Reshaping a nanobody against a clostridial ferredoxin

The target, a 4Fe-4S ferredoxin-type domain-containing protein from Clostridia: MVIIDNNYCKGCFLCMHYCPKKIIDKSTNINGKGYAVPYIANPEECSNCKTCELICPELAITVEEGDN

The starting binder, a 125-residue nanobody: QVQLQESGGGLVQAGGSLRLSCAASGRTDSVFMMGWFRQAPGKEREFVAAILLDIGMTKYVDSVKGRFTISRDNSKNTVYLEMNSLKPEDTAVYYCGAMDLKYYPSYYYGGYAYWGQGTQVTVSS

Structure prediction before any mutation:
């Protein structure tokens, strides 16, 4: 399961760009610091590669392996 | 490249109103969000308001809710900040920023890739 903490996200969308399954998209949400934030469009297609967790410069993304 | 130009700042009495404008020019086709930030001397730049350009959804910092309104023109290249019931603590340089999906390799920018030079708002008591 991919968890995005919108409070830490600064909307760079590196996670979207580098996701090998292309399951991360821009959401319609704006966080309290004024950044657009991503969401997981197809969580069932996640390969648990952890690329999004590792690339996020704000450490806003956690990949929990309990859901796979 | 995207260029942002702010205008509309000035000196105003407490309780007064100002309208700021931010015009985006250049390659704006992938700009999807614009926002206003402000920075008072000796303080960090803080978020004020933002708008998603395609659907018009907005967000405000709590301290300006009910007093400030962000909007966009029909072309979606210009955003406005209507500032009403101004207080001395609103005094700051106001910066316009833009988020762009094509500019992603730099970690140093966060999501706001482009910034204007700022416009001064001064609210006297």
């Amino acid at each position: 399961m991919v968890i995005i903490d919108n409070n830490y996200c600064k909307g760079c969308f590196l996670c979207m760009h580098y996701c090998p399954k292309k399951i991360i998209d821009k959401s319609t949400n704006i966080n309290g610091k004024g950044y657009a934030v991503p969401y997981i469009a197809n969580p069932e297609e996640c390969s648990n590669c952890k690329t999004c967790e590792l690339i996020c410069p704000e450490l806003a993304i956690t990949v929990e392996e309990g859901d796979n | 490249q995207v260029q942002l130009q702010e205008s509309g700042g000035g000196l105003v009495q407490a309780g007064g109103s100002l309208r700021l404008s931010c015009a985006a020019s250049g390659r704006t086709d992938s700009v999807f969000m614009m926002g206003w930030f402000r920075q008072a001397p000796g303080k960090e730049r803080e978020f004020v308001a933002a708008i998603l350009l395609d659907i018009g959804m907005t967000k405000y910092v709590d301290s300006v809710k009910g007093r400030f309104t962000i909007s966009r023109d029909n072309s979606k290249n210009t955003v406005y900040l209507e500032m009403n019931s101004l207080k001395p603590e609103d005094t700051a340089v106001y910066y316009c920023g833009a988020m762009d999906l094509k500019y992603y390799p730099s970690y140093y920018y966060g999501g706001y890739a482009y910034w204007g030079q700022g416009t001064q708002v001064t609210v006297s008591s």

The site takes in target loop residues K10 to F13, strand residue K26, the loop from S27 to A36, and P57, with helical L14 and H17 alongside. The binder meets it with all three CDR loops and framework residue F47. Numbering runs sequentially along each chain, without an antibody scheme.

All structures and binding effects here are computed predictions, and none is a laboratory measurement. Each mutant is compared with the parent, meaning the best design so far.

What happens when the binder takes A50M, T58W and Y104W together?

Result: The mutant is expected to be a far weaker binder. In the parent, A50 in CDR2 rests against target I30, T58 grazes the same residue, and Y104 in CDR3 grazes target H17. All three grow larger, so crowding is plausible, but the mutant has no reliable pose to show where.

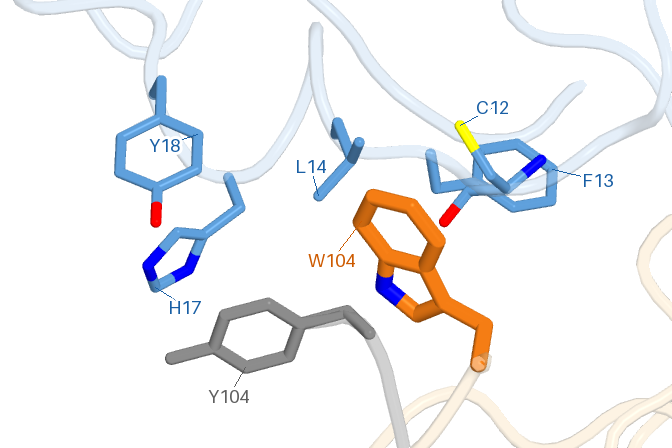
Y104W laid onto the parent's pose near target H17 and Y18, with the old side chain gray, the new one orange and target residues blue. The close-ups each come from a single predicted structure, whose polar contacts are dashed; the text counts only contacts that most of the models share.

How does the binder fare with A50E, L101G and Y107F?

Result: A far weaker binder is predicted, with no dependable placement on the target. A50E puts a charge beside hydrophobic target I30, L101G removes the CDR3 side chain lying against target F13 and K26, and Y107F drops a hydroxyl near target P57. The first two look costly, though neither is isolated.

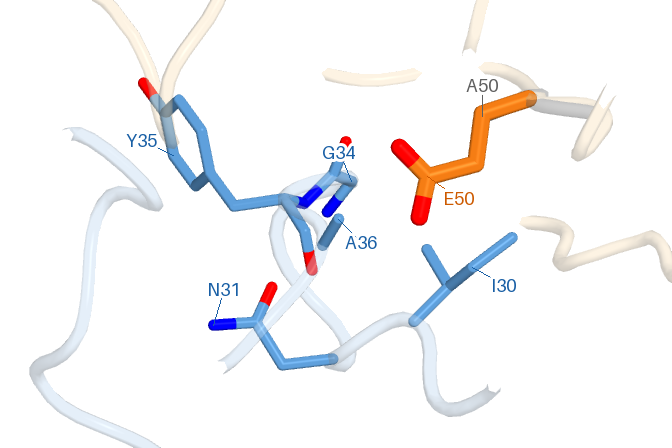
A50E laid onto the parent's pose, near target I30, N31 and G34 to A36.

What does Y112I do on its own?

Result: This single substitution is expected to make a far weaker binder. Y112 in CDR3 lies against target G34 and Y35 and hydrogen-bonds to the G34 backbone. Isoleucine has neither a flat ring nor a polar group, and the model no longer settles on a pose, suggesting that hydrophobicity alone is insufficient here.

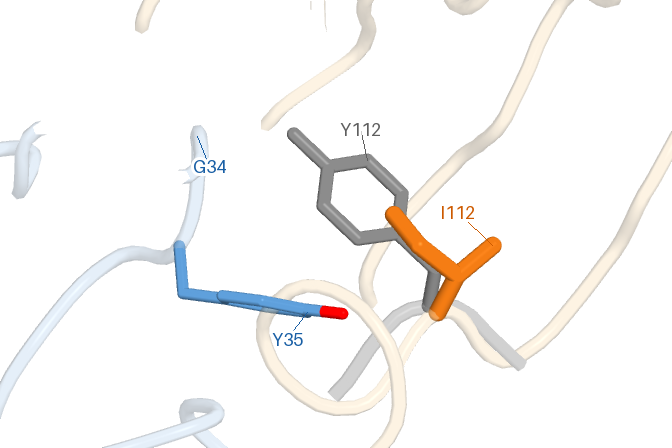
Y112I laid onto the parent's pose, beside target G34 and Y35.

What follows from M33I, Y104D and Y107H?

Result: Expect a far weaker binder. M33 in CDR1 touches target I30, Y35 and A36, while Y104 skims H17 and Y107 meets P57. The mutant branches the first side chain and makes the others smaller and more polar. Its pose is uncertain, so the cause stays open.

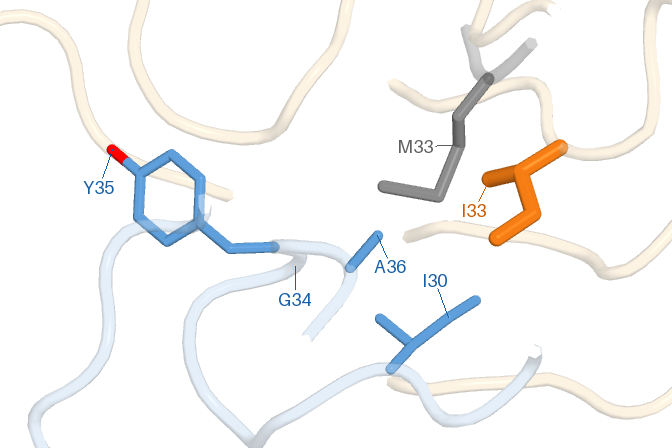
M33I near target I30, G34, Y35 and A36.

Where do F32M, M57F and Y107H lead?

Result: They give what is expected to be a far weaker binder, without a trustworthy pose. F32M removes a CDR1 ring nestled among target F13, K26 and A36. M57F adds a rigid ring by target T28, and Y107H again alters the contact with P57. Any of these could spoil the fit.

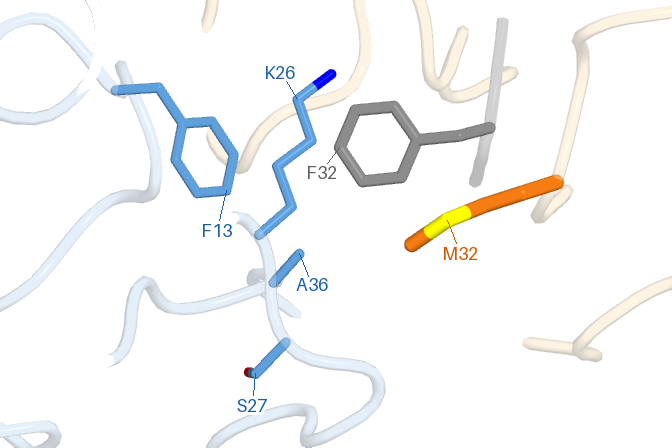
F32M near target F13, K26, S27 and A36.

What is the effect of M33L, Y107W and Y112H?

Result: The prediction is a far weaker binder, again with no settled placement. Leucine reshapes the contact with target I30, Y35 and A36, and tryptophan adds bulk by P57. Histidine is shorter than Y112 and may not reach the target G34 backbone, although this mutant cannot separate the effects.

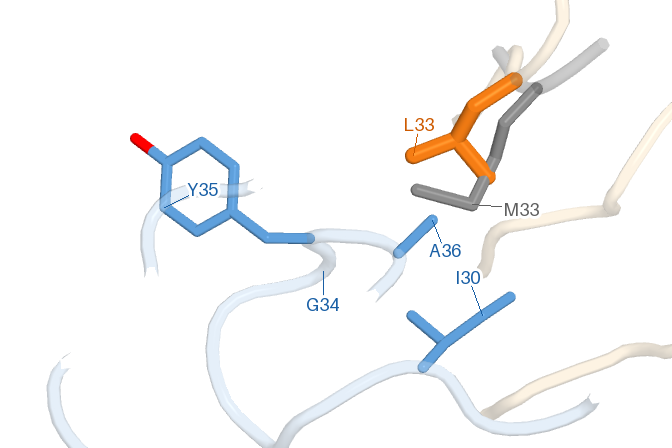
M33L beside target I30, G34, Y35 and A36.

What does G110D change?

Result: The mutant is expected to be a stronger binder. G110 in CDR3 only brushes target K10, whereas D110 lies against target Y35 and hydrogen-bonds to it. A carboxylate is a good partner for a tyrosine hydroxyl, which probably explains the gain. Elsewhere, binder Y104 picks up target Y18 and Y107 leaves P57. G110D is carried forward.

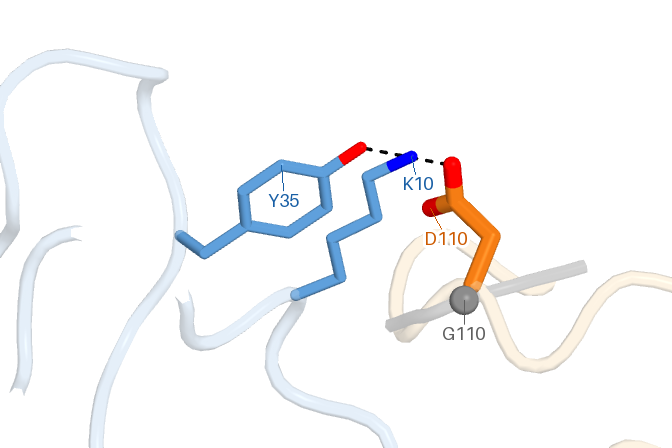
G110D with target K10 and Y35.

How do L52I, P105R and Y112F compare with this parent?

Result: Together they are expected to yield a far weaker binder, whose pose is unresolved. L52I moves a branch point beside target T28 and I30, and P105R replaces a compact ring against target C12 with a long, charged chain. Y112F removes the hydroxyl that presumably bonds to target G34, one possible cause among several.

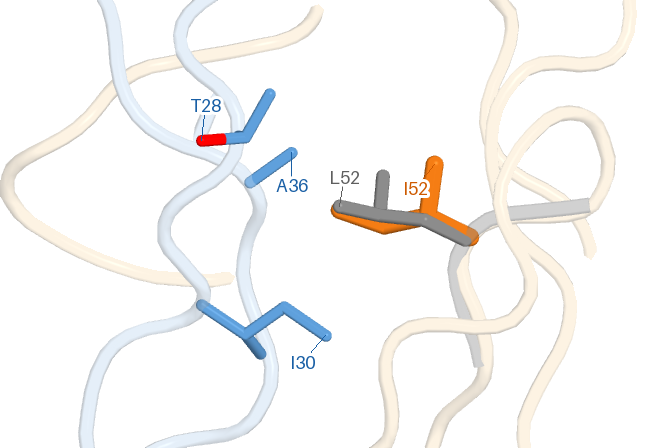
L52I laid onto the parent's pose, near target T28, I30 and A36.

What comes of M33V, L52M and K102D?

Result: A stronger binder is expected. V33 only skims target I30 and A36, giving up the closer contacts of M33. M52 keeps leucine's contacts with T28 and I30, and binder M57 now reaches I30 too. Position 102 makes no lasting contact with either charge. Repacking around target I30 may help, but no substitution earns individual credit. All three are carried forward.

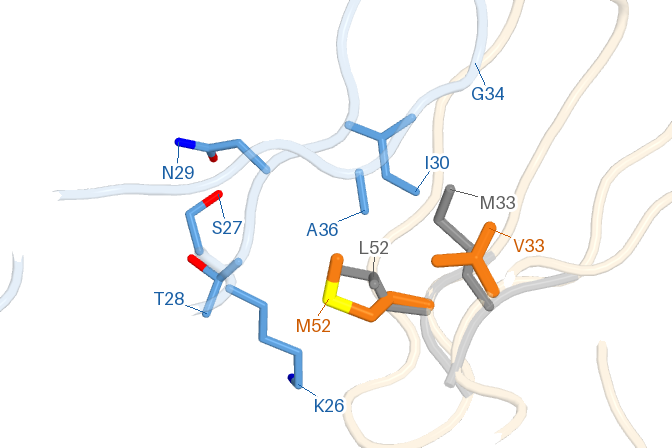
L52M and M33V near target K26 to I30, G34 and A36.

Does Y104P alter the picture?

Result: The mutant is expected to be about as strong a binder as the parent, which stays. In this parent Y104 has no persistent target contact, and neither does its replacement. The aromatic ring appears dispensable.

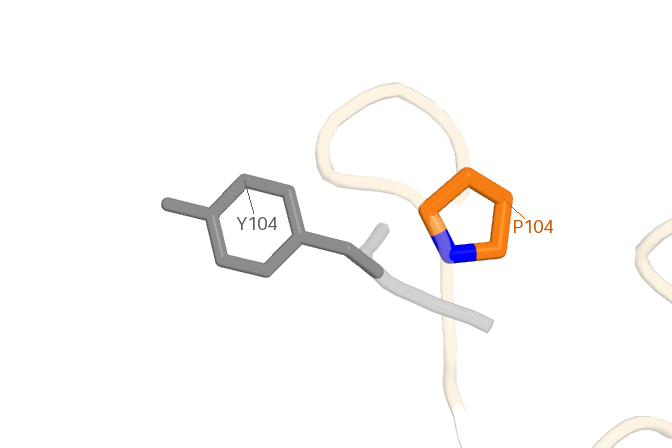
Y104P, with no target residue close enough to be drawn.

What about K59R alone?

Result: Predicted binding is essentially unchanged, and the parent stays. Both side chains at this CDR2 position lie along target I30 and N31, and arginine adds a hydrogen bond to the I30 backbone. That bond may merely replace one to water.

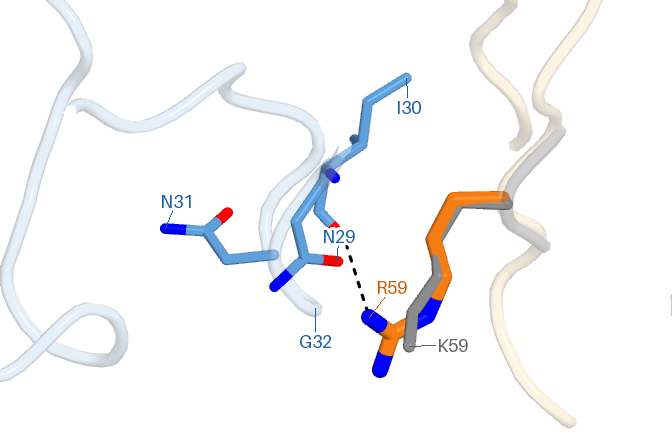
K59R beside target N29, I30, N31 and G32.

What happens with I55L, Y109F and Y112W?

Result: This mutant is expected to be a weaker binder. L55 has a looser hold on target T28 than I55. F109 keeps the contacts with target L14 and P57, and W112 keeps those with G34 and Y35, including the backbone hydrogen bond. However, binder F47 loses target G32, M57 loses I30, and D54 loses its salt bridge with K26. The cost may lie in these indirect changes.

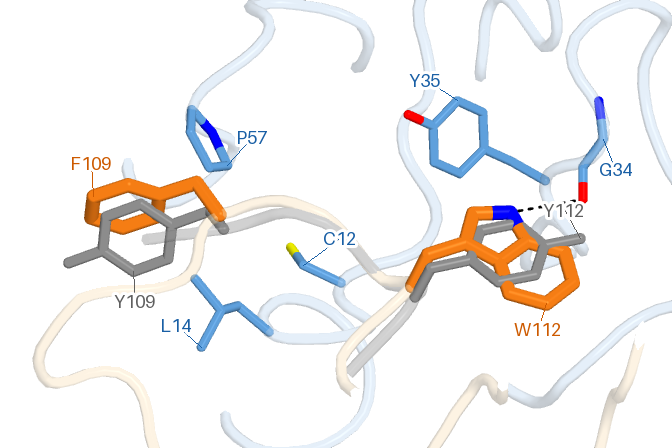
Y109F and Y112W with target C12, L14, G34, Y35 and P57.

How does the binder respond to M52L, M99R and D110G?

Result: It is expected to become a far weaker binder, and no credible pose emerges. M52L restores leucine by target T28 and I30, and D110G gives up the bond to Y35. Both residues were present in the well-placed starting design, so suspicion falls on M99R, which puts a charge where CDR3 meets target G11, Y35 and A36. It is not tested alone.

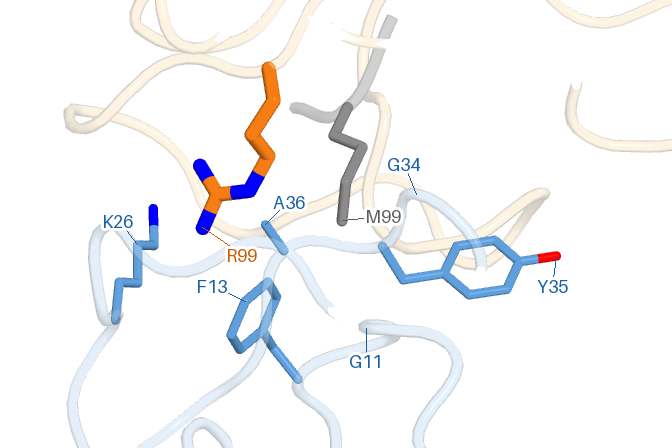
M99R near target G11, F13, K26 and G34 to A36.

What do K59R, Y104P and Y108P do in combination?

Result: The combination is expected to be a stronger binder. R59 again adds a hydrogen bond to the target I30 backbone, and P104 now rests against target H17. Position 108 has no stable contact before or after. Since K59R and Y104P are each neutral alone, the gain may come from Y108P or from the substitutions acting together, perhaps as prolines stiffen CDR3. All three are carried forward.

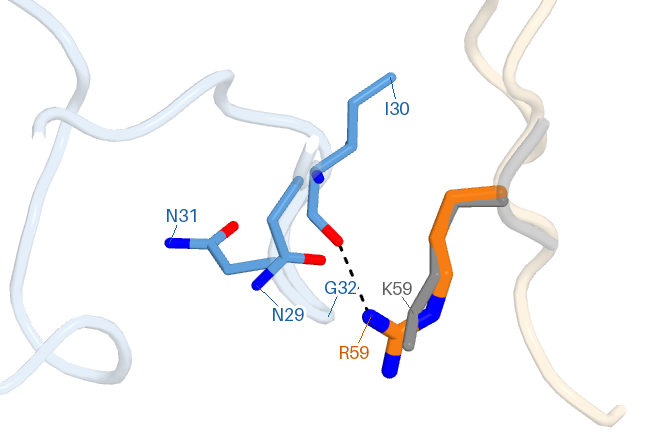
K59R next to target N29 to G32.

What is the outcome of L101N?

Result: Expect a weaker binder. L101 lies against target F13, M16 and K26, and its backbone hydrogen-bonds to H17. N101 trades these for backbone and side-chain hydrogen bonds to K26. Binder D54 loses its salt bridge to that lysine, while M52 gains target N29 and A36. The new bonds apparently fail to repay the lost hydrophobic cover and ion pair.

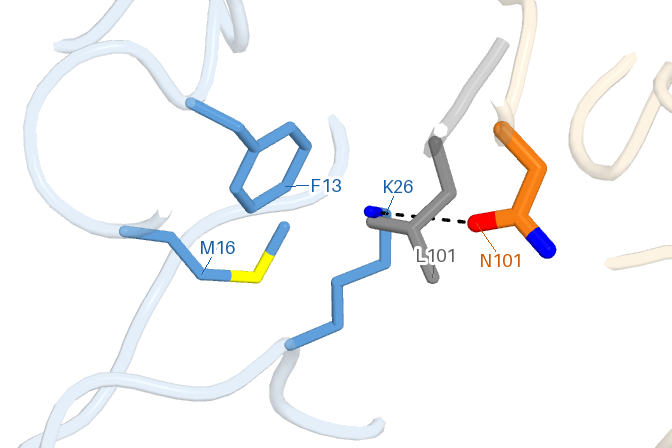
L101N with target F13, M16 and K26.

How do M52Q, D110W and G111H turn out?

Result: The mutant is predicted to be a far weaker binder, with no reliable pose. M52Q brings a polar amide to target T28 and I30, and D110W removes the carboxylate that bonds to Y35. G111H adds bulk where the binder's backbone hydrogen-bonds to that of target K10. Each is a plausible liability.

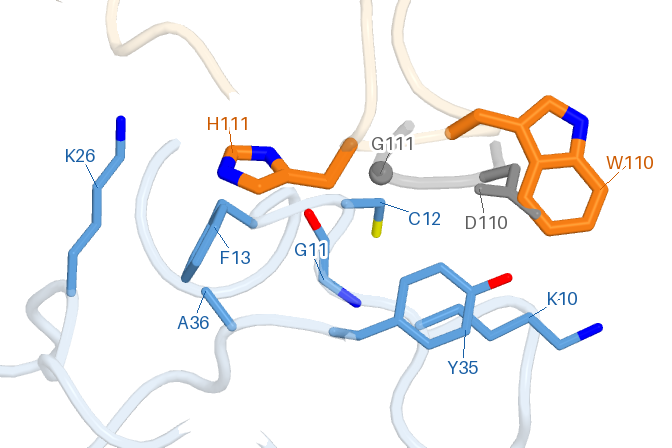
D110W and G111H near target K10 to F13, K26, Y35 and A36.

What results from I51V, D54E and G111R?

Result: A far weaker binder is expected. Position 51 grazes target I30 either way, but the longer E54 loses the salt bridge with K26 despite keeping its charge. R111 touches target G11 and C12 in place of glycine's backbone bond to K10. Binder L101 loses target M16 and H17, while M52 gains N29 and A36. Spacing seems important at 54 and 111, though their effects are not separated.

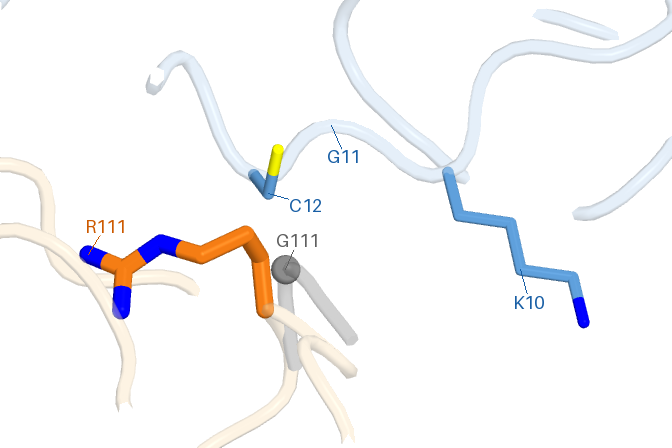
G111R beside target K10, G11 and C12.

What do P104V, P105G and Y112N bring?

Result: These are expected to make a far weaker binder. V104 keeps target H17 and adds L14, but G105 gives up C12 and only skims L14. N112 loses the hold on target G34 and Y35. Binder F47 also loses target G32, and L101 loses M16 and H17, although M52 gains N29. Losing Y112 is a likely contributor, given Y112I, and removing prolines may loosen the loop.

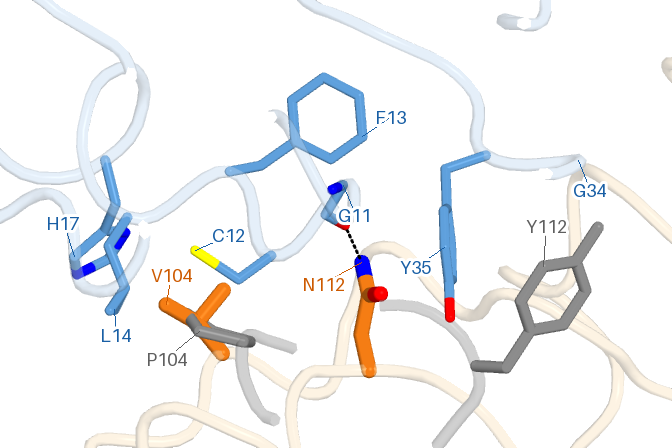
P104V and Y112N with target G11 to L14, H17, G34 and Y35.

Does I51M make a difference?

Result: The mutant is expected to be an equally strong binder, or nearly so, and the parent stays. Either hydrophobic side chain makes only glancing contact with target I30, so this CDR2 position seems peripheral.

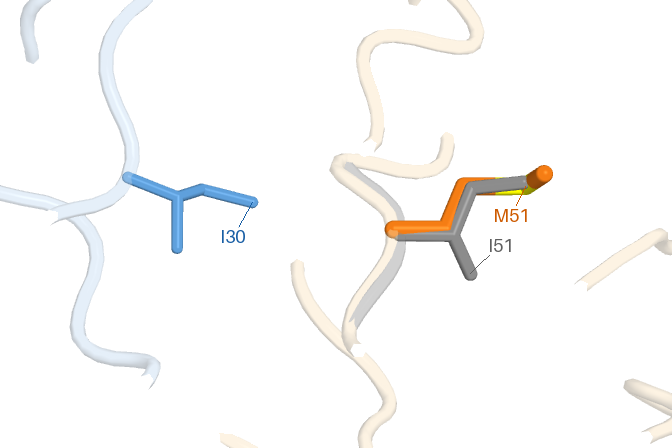
I51M near target I30.

The best design overall carries M33V, L52M, K59R, K102D, Y104P, Y108P and G110D. Its interface is modelled with confidence, and it is expected to be a far stronger binder than the starting nanobody.

Its sequence: QVQLQESGGGLVQAGGSLRLSCAASGRTDSVFVMGWFRQAPGKEREFVAAIMLDIGMTRYVDSVKGRFTISRDNSKNTVYLEMNSLKPEDTAVYYCGAMDLDYPPSYPYDGYAYWGQGTQVTVSS

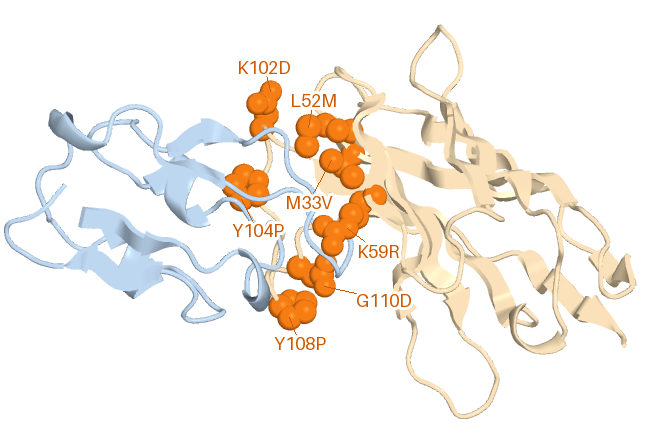
The whole final complex, with the target pale blue, the binder pale orange and side chains that differ from the start as orange spheres.

What does this target want from a binder? The predictions favor tyrosine at binder position 112 against target G34 and Y35, aspartate at 110 to bond with Y35, and leucine at 101 over F13, M16 and K26. Single substitutions support these choices most directly.

With less certainty, they favor glycine at 111 for the backbone bond to target K10, and aspartate at 54 for the salt bridge to K26. Nonpolar side chains carry much of the remaining modelled interface: F32 by target F13, M99 by G11 and A36, F47 along G32 to G34, and a small A50 with M52, I55 and M57 around T28 and I30. P105 meets target C12, and Y109 covers L14 and P57. R59, P104 and P108 are favored as a set.

The predictions argue against losing the ring and hydrogen bond at 112 or making 101 polar. Mutants with several substitutions also suggest avoiding bulk at 50 and 111, and charge at 50 and 99. An added hydrogen bond does not by itself assure stronger predicted binding, especially when hydrophobic contacts are given up for it.